The target was UPF0235 protein KDD68_10000, from a Bdellovibrionales bacterium.

Target sequence: MSLKKSYLNFVKGELRLSLYVQPNASKTSFAGEFDGALKLKVHAPPVEGKANEEIIRFLAKYLGIPKSRITIDKGSASRKKLVVIGGDGLEGIAGKLQLY

Starting nanobody, numbered sequentially along the chain: QVQLQESGGGLVQAGGSLTLSCAVSGLRASYIDMGWFRQAPGKEREFVAAIKAIDGSTYYTDSVKGRFTISRDNAKNTVFLQMNSLKPEDTAVYYCAARPPIVDDDGDDPEDYLYWGQGTQVTVSS

Computed backbone of the complex, before any changes:
Amino acid sequence: MSLKKSYLNFVKGELRLSLYVQPNASKTSFAGEFDGALKLKVHAPPVEGKANEEIIRFLAKYLGIPKSRITIDKGSASRKKLVVIGGDGLEGIAGKLQLY
Amino acid sequence: QVQLQESGGGLVQAGGSLTLSCAVSGLRASYIDMGWFRQAPGKEREFVAAIKAIDGSTYYTDSVKGRFTISRDNAKNTVFLQMNSLKPEDTAVYYCAARPPIVDDDGDDPEDYLYWGQGTQVTVSS
């Protein structure tokens, strides 16, 4: 499956997902695209680490993969996050992330 | 743009059956949570059934369990509600609805749903 979204890239055998994160949501869910990123409302306070924990939990459940395959590239506590997904079946995973 | 179109409503005798369809365009129905809600005259819209994107799990309000079945046909990009053993109290306008996936609930809160069909009338006569 070819990638048709700017927020998804295959790089060095891994799938990279650009997220724009809005904390303090009542429920975690995708919310369209913003500024070249996939927008994710996150049910977590804007406290260091809490949003990242919820993002990983949500993506693991949605994609049906272990949390250990999902990492968030560190750099700051910014709303823009880079998620890295490794392992097998990345084309199927990328398909589930092309909602918009 | 996601668009939802219901069909299959009508008049049926108590004890009868109907199948409602919801044609989905603009997105794969298997990638989103889909639900059926209904509204009888003078009442608030109530949850009927949901099918979740995460694993295809289905959820039903208690009054329809064992009588109604929600399903999805991925080839047709269509969600169905099979309604058996219909009762006069099932009379309502039935709405198909869709929302981005949420992993931590049963899909039963209408406030979470962003896309709604126009509704189809189901009338069950005694």

All structures and outcomes described here are a structural model's predictions, plausible but never measured.

With Ile54Asp + Pro100Trp + Ile102Leu, the binder was predicted to bind far less readily. Its Ile54, in CDR2, had rested on target Lys61, while Pro100 and Ile102, in CDR3, had met target Phe30 and Lys27. The model could not place the mutant reliably. Tryptophan may have crowded a space suited to proline, but the swaps could not be judged separately.

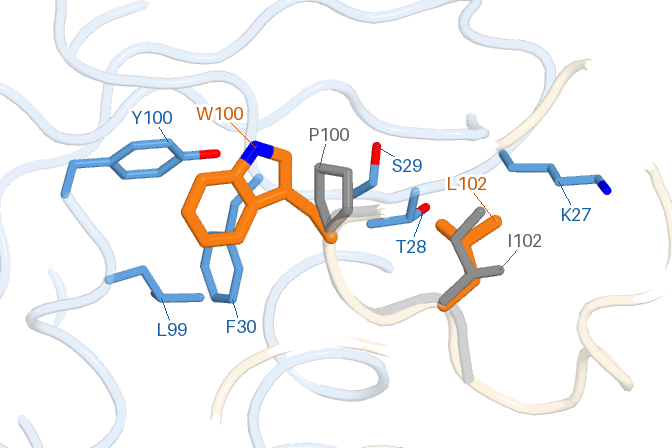
Pro100Trp and Ile102Leu overlaid on the earlier pose near target Lys27 and Phe30, with old side chains gray, new ones orange and target residues blue. Dashes in these pictures mark polar contacts in a single prediction; the text counts only contacts that most of the models share.

For the Pro101Asn mutant, predicted binding strength shrank sharply. The binder's Pro101 had nestled against two aromatic target residues, Phe30 on a strand and Tyr62 on a helix, and without it no dependable pose emerged. Proline stiffens a loop and offers a nonpolar ring, and the flexible, polar asparagine probably gave up both advantages.

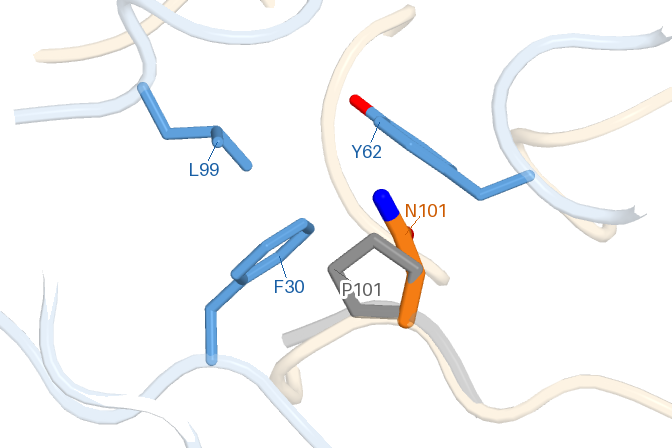
Pro101Asn overlaid on the earlier pose, with target Phe30, Tyr62 and Leu99.

In silico, Ile54Trp + Ile102Ala lowered affinity greatly. The binder's two isoleucines had leaned on target Lys61 and Lys27, whose long hydrocarbon stems can serve as packing surfaces. The new arrangement was uncertain, so either added bulk at 54 or lost bulk at 102 could have been responsible.

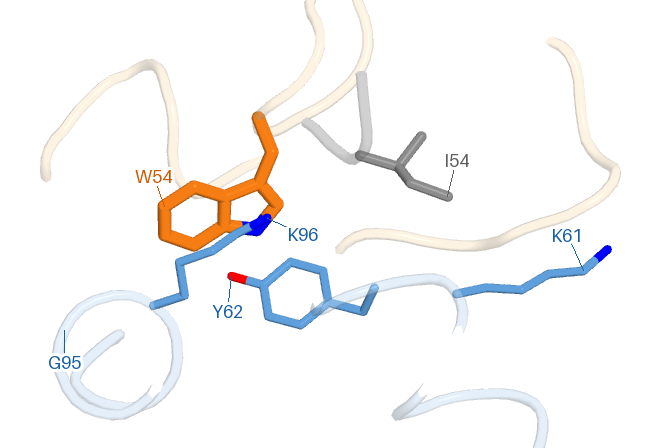
Ile54Trp overlaid on the earlier pose, with target Lys61, Tyr62, Gly95 and Lys96.

For Ser30Glu, the model expected binding to hold about level. Neither side chain at this CDR1 position made lasting contact with the target, which probably explained the indifference. Elsewhere, binder Ile102 gained a contact with target Ser29, and binder Leu27 lost one with target Leu99. The starting sequence remained the working design.

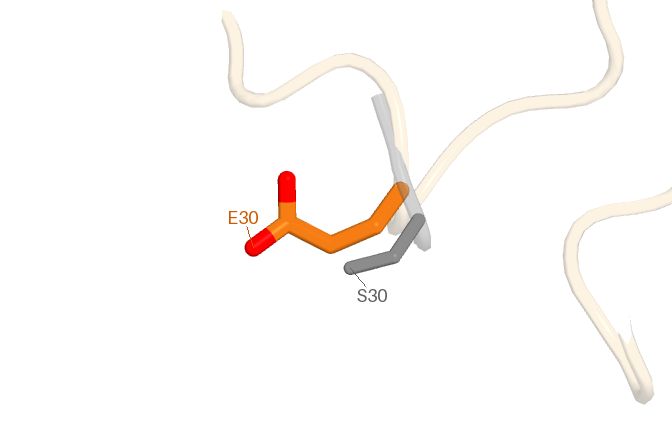
Ser30Glu, with no target residue near enough to draw.

Carrying Pro101Trp, the binder was expected to engage the target much less readily. No trustworthy pose replaced the one in which proline met target Phe30 and Tyr62. Since a large aromatic had now fared as poorly as a small polar residue, the site seemed to depend on proline's compact shape or backbone constraint.

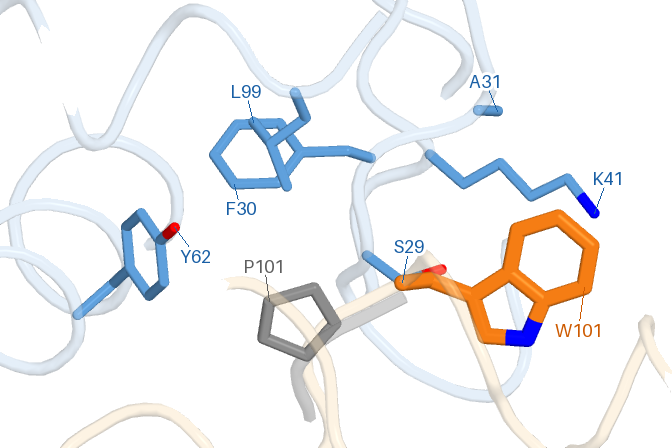
Pro101Trp overlaid on the earlier pose, with target Phe30, Tyr62 and Leu99.

For Leu27Tyr + Ile54Tyr + Asp104Glu, the computed strength of binding dropped steeply. Binder Leu27, in CDR1, had touched target Leu99, and binder Ile54 had touched target Lys61. In CDR3, Asp104 had formed a salt bridge with target Arg57, close to the like-charged target Glu54. All three replacements were larger and may have fitted badly, though the mutant's pose was too uncertain to tell.

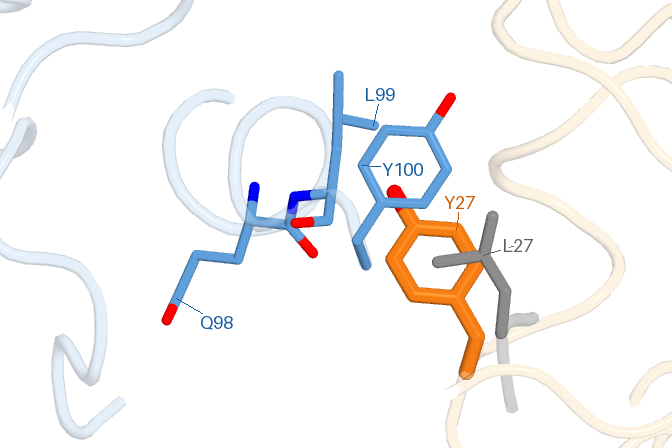
Leu27Tyr beside target Gln98, Leu99 and Tyr100.

In the model, Leu27Ile + Tyr31Val + Asp105Asn reduced affinity by a wide margin, leaving no convincing pose. Besides reshaping the binder's contact with target Leu99, the swaps removed the CDR1 ring that lay on target Gly95 and Lys96, and the CDR3 charge that paired with target Lys27. Either loss could have been costly.

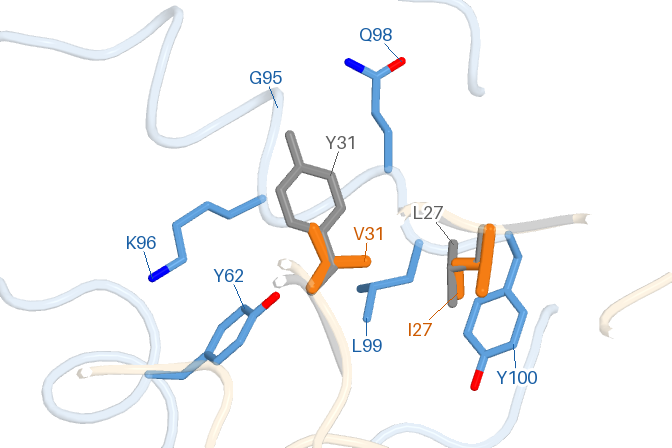
Tyr31Val and Leu27Ile overlaid on the earlier pose, with target Tyr62, Gly95, Lys96 and Leu99.

For Val103Leu, the model expected binding to rise. At this CDR3 position, both valine and leucine lay against Phe58 and Lys61 on the target's helix. Leucine reaches one carbon further and probably filled that nonpolar space better. Binder Ile102 also picked up target Ser29, although the same contact had accompanied Ser30Glu without a net benefit. This mutant became the working design.

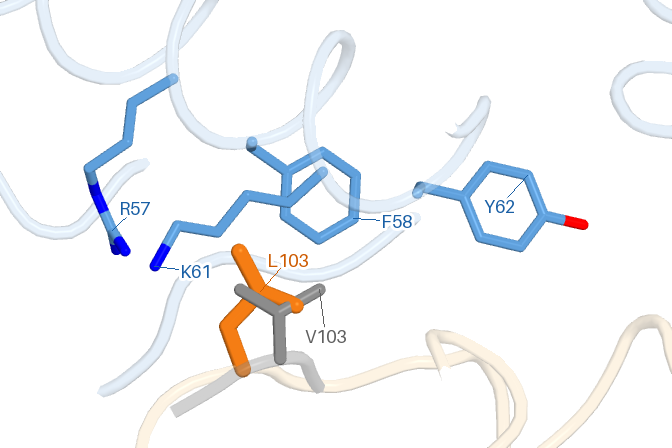
Val103Leu with target Arg57, Phe58, Lys61 and Tyr62.

Given Tyr31Arg + Ile54Val + Asp105Ile, the binder was predicted to bind much less readily than the working design. Its Tyr31 had covered target Gly95 and Lys96 and made a backbone hydrogen bond to target Tyr62. Arginine would bring a positive charge near that lysine, isoleucine at 105 could not bridge to target Lys27, and valine shortened the side chain facing target Lys61. With no reliable pose, the share of each remained unknown.

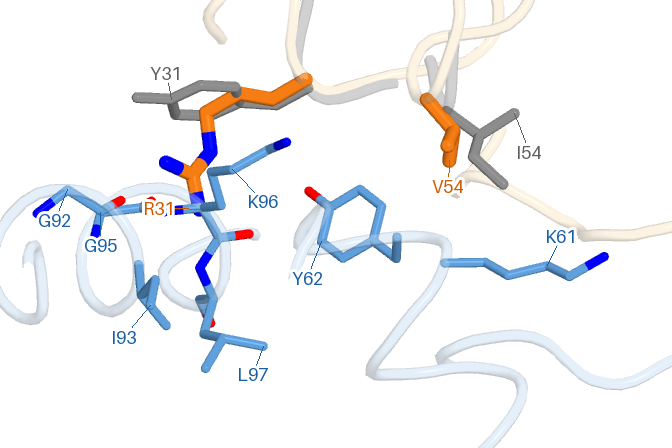
Tyr31Arg and Ile54Val overlaid on the earlier pose, with target Lys61, Tyr62, Gly95 and Lys96.

For the Leu27Gln + Ile54Val mutant, predicted binding strength grew. Binder Gln27 kept leucine's contact with target Leu99 and added a hydrogen bond to the backbone of Tyr100, the target's last residue. Binder Tyr115 also bonded to that backbone, while Val54 still rested on target Lys61. Glutamine's nonpolar stem and polar tip seemed well suited to this chain end, though the gain belonged to the pair. Both swaps entered the working design.

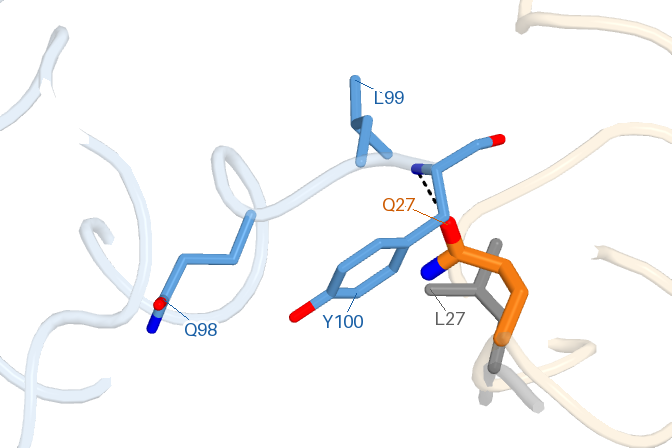
Leu27Gln beside target Gln98, Leu99 and Tyr100.

In silico, Gly26Arg + Tyr31Trp + Asp104Asn cut affinity severely. Binder Gly26 had only grazed target Tyr100, Tyr31 had lain on target Gly95 and Lys96, and Asp104 had paired with target Arg57. Crowding in CDR1 or the lost salt bridge might have explained the result, but the model settled on no clear arrangement.

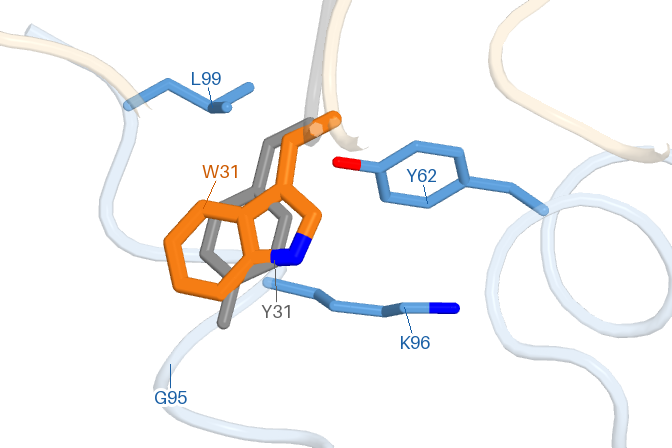
Tyr31Trp with target Tyr62, Gly95, Lys96 and Leu99.

For Leu103Met + Asp105Phe, the model expected binding to fall a long way. Methionine replaced the binder's branched leucine against target Phe58 and Lys61, and phenylalanine removed an acid serving target Lys27. The pose was again unreliable. Every mutant lacking Asp105 had so far done poorly, suggesting that its charge mattered, but each had carried other swaps.

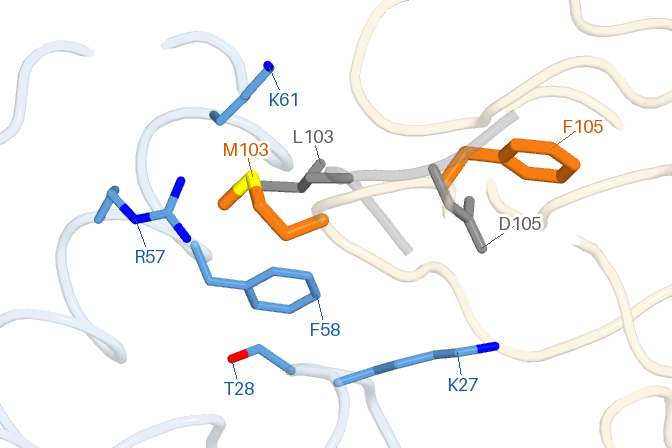
Leu103Met and Asp105Phe with target Lys27, Phe58 and Lys61.

With Ile102Gln + Asp104Tyr, the binder was modelled as binding far less readily and could not be placed with confidence. Its Ile102 had lain against target Lys27 and Ser29, and its Asp104 had bridged to target Arg57. Removing the acid ended any repulsion from target Glu54, but that apparently did not offset the lost bridge, the more polar residue at 102, or both.

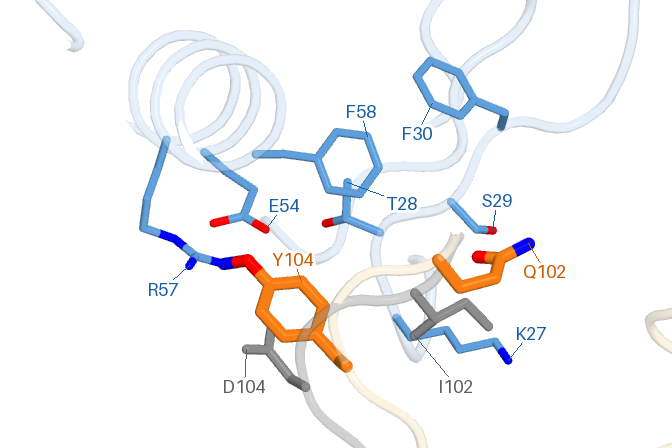
Ile102Gln and Asp104Tyr with target Lys27, Ser29, Glu54 and Arg57.

For Asp55Gly + Pro110Glu + Leu114Lys, computed binding strength increased. None of the original residues, one in CDR2 and two in CDR3, had steadily touched the target, and of the new ones only Lys114 brushed it, at Phe30 and Ala31. However, binder Val54 now also reached target Tyr62, and binder Asp109 gained a salt bridge with target Lys27. The swaps may have acted indirectly by letting the loops resettle. All three joined the working design.

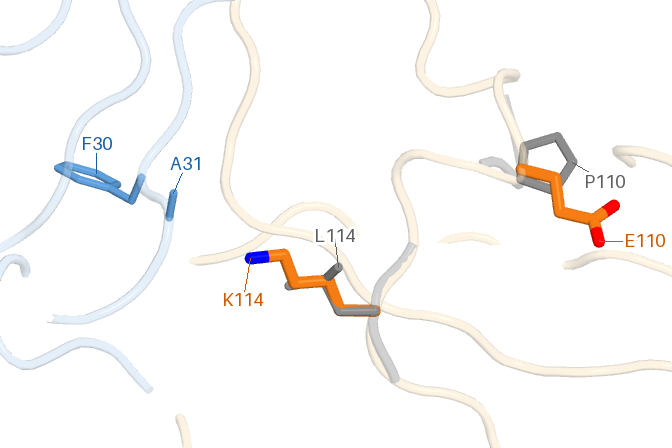
Leu114Lys and Pro110Glu with target Phe30 and Ala31.

In the model, Val54Ile lowered affinity. Both binder residues touched target Lys61 and Tyr62, so the contacts did not explain the difference, though isoleucine's extra carbon may have made the fit too tight. This reversal isolated a preference for valine in the working design, which kept it.

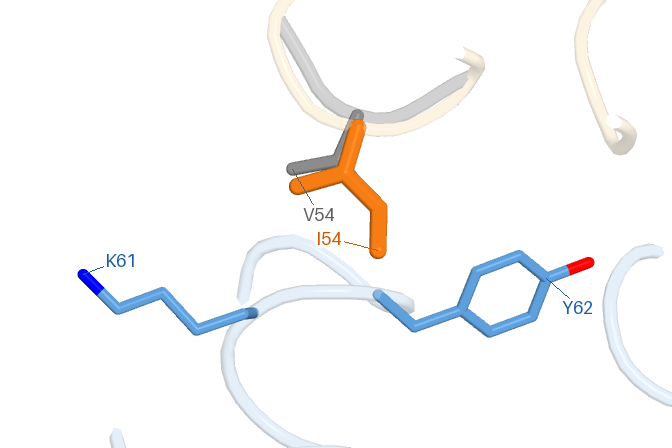
Val54Ile with target Lys61 and Tyr62.

For Ile32Val + Lys52Leu, the model expected binding to fall. Neither position, in CDR1 and CDR2 respectively, held a steady target contact before or after, yet CDR3's contacts shifted. Binder Leu103 gained a backbone hydrogen bond with target Thr28 and packing on target Arg57, and binder Asp105 packed against target Lys27. That lysine lost its bridge to binder Asp109 and its packing with binder Asp112, and binder Tyr115 lost its bond to target Tyr100. The losses seemed to outweigh the gains.

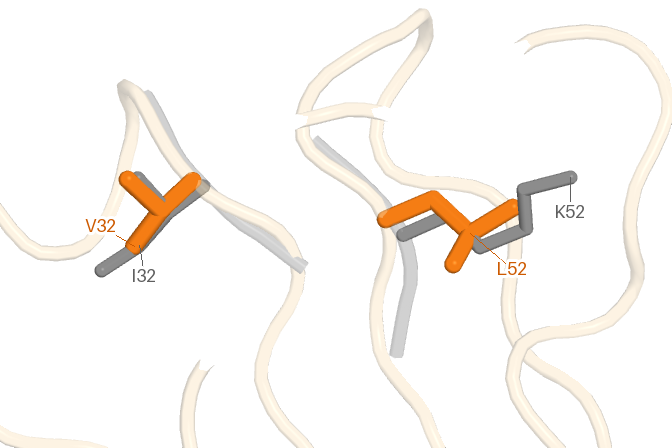
Ile32Val and Lys52Leu, with no target residue near enough to draw.

Bearing Tyr31Thr + Pro101Ile, the binder was predicted to bind far less readily. Its Thr31 merely skimmed target Tyr62 and Leu99, giving up tyrosine's hydrogen bond and its hold on target Gly95 and Lys96. Binder Ile101 kept target Tyr62 but traded Phe30 for Phe58. Binder Gln27, Pro100 and Ile102 also lost their packing on target Leu99, Phe30 and Ser29, respectively, suggesting that one or both original residues had helped seat their neighbours.

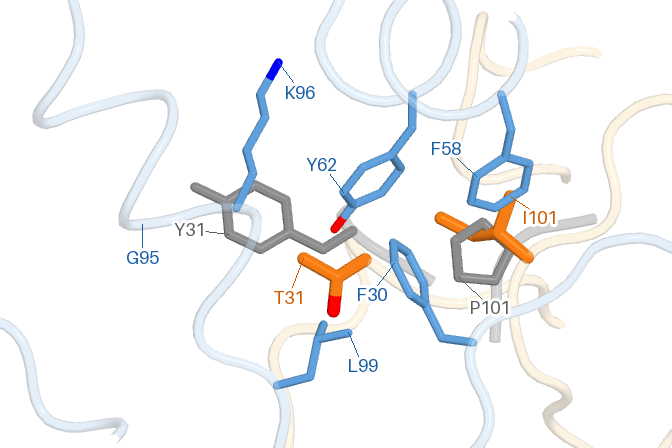
Pro101Ile and Tyr31Thr with target Phe30, Phe58, Tyr62, Gly95 and Lys96.

For the Gln27Leu + Leu103Val mutant, predicted binding strength shrank greatly. The restored starting residues still touched target Leu99 from position 27, and target Phe58 and Lys61 from position 103. However, the hydrogen bonds from binder positions 27 and 115 to the backbone of target Tyr100 both vanished. Their loss, together with valine's shorter reach, probably accounted for the drop.

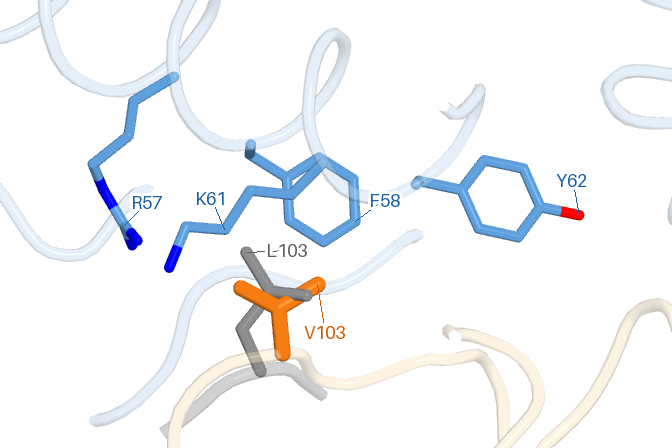
Leu103Val with target Arg57, Phe58, Lys61 and Tyr62.

The best design overall therefore carried Leu27Gln + Ile54Val + Asp55Gly + Val103Leu + Pro110Glu + Leu114Lys. It was predicted to bind far better than the start, with a confidently modelled interface.

Final sequence: QVQLQESGGGLVQAGGSLTLSCAVSGQRASYIDMGWFRQAPGKEREFVAAIKAVGGSTYYTDSVKGRFTISRDNAKNTVFLQMNSLKPEDTAVYYCAARPPILDDDGDDEEDYKYWGQGTQVTVSS

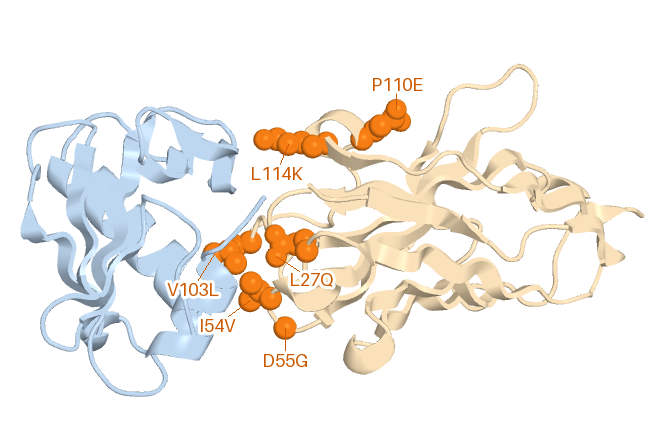
The final complex, with the target pale blue, the binder pale orange and side chains that differ from the start as orange spheres.

The predictions favored closely fitted nonpolar binder residues against target Phe30, Phe58, Lys61 and Tyr62. Single swaps supported proline at 101, leucine over valine at 103 and valine over isoleucine at 54, with Pro100 and Ile102 packing alongside. Evidence from combined swaps favored Tyr31 over the target's Gly95 and Lys96, and Gln27, joined by Tyr115, hydrogen bonding to its chain end. It also favored binder acids facing the target's positive charges: Asp104 for Arg57, and Asp105, Asp109 and Asp112 for Lys27. The changes to avoid, as modelled, were replacing Pro101 and, less certainly because they never came alone, replacing Tyr31, putting an aromatic at 54, or giving up Ile102, Asp104 or Asp105.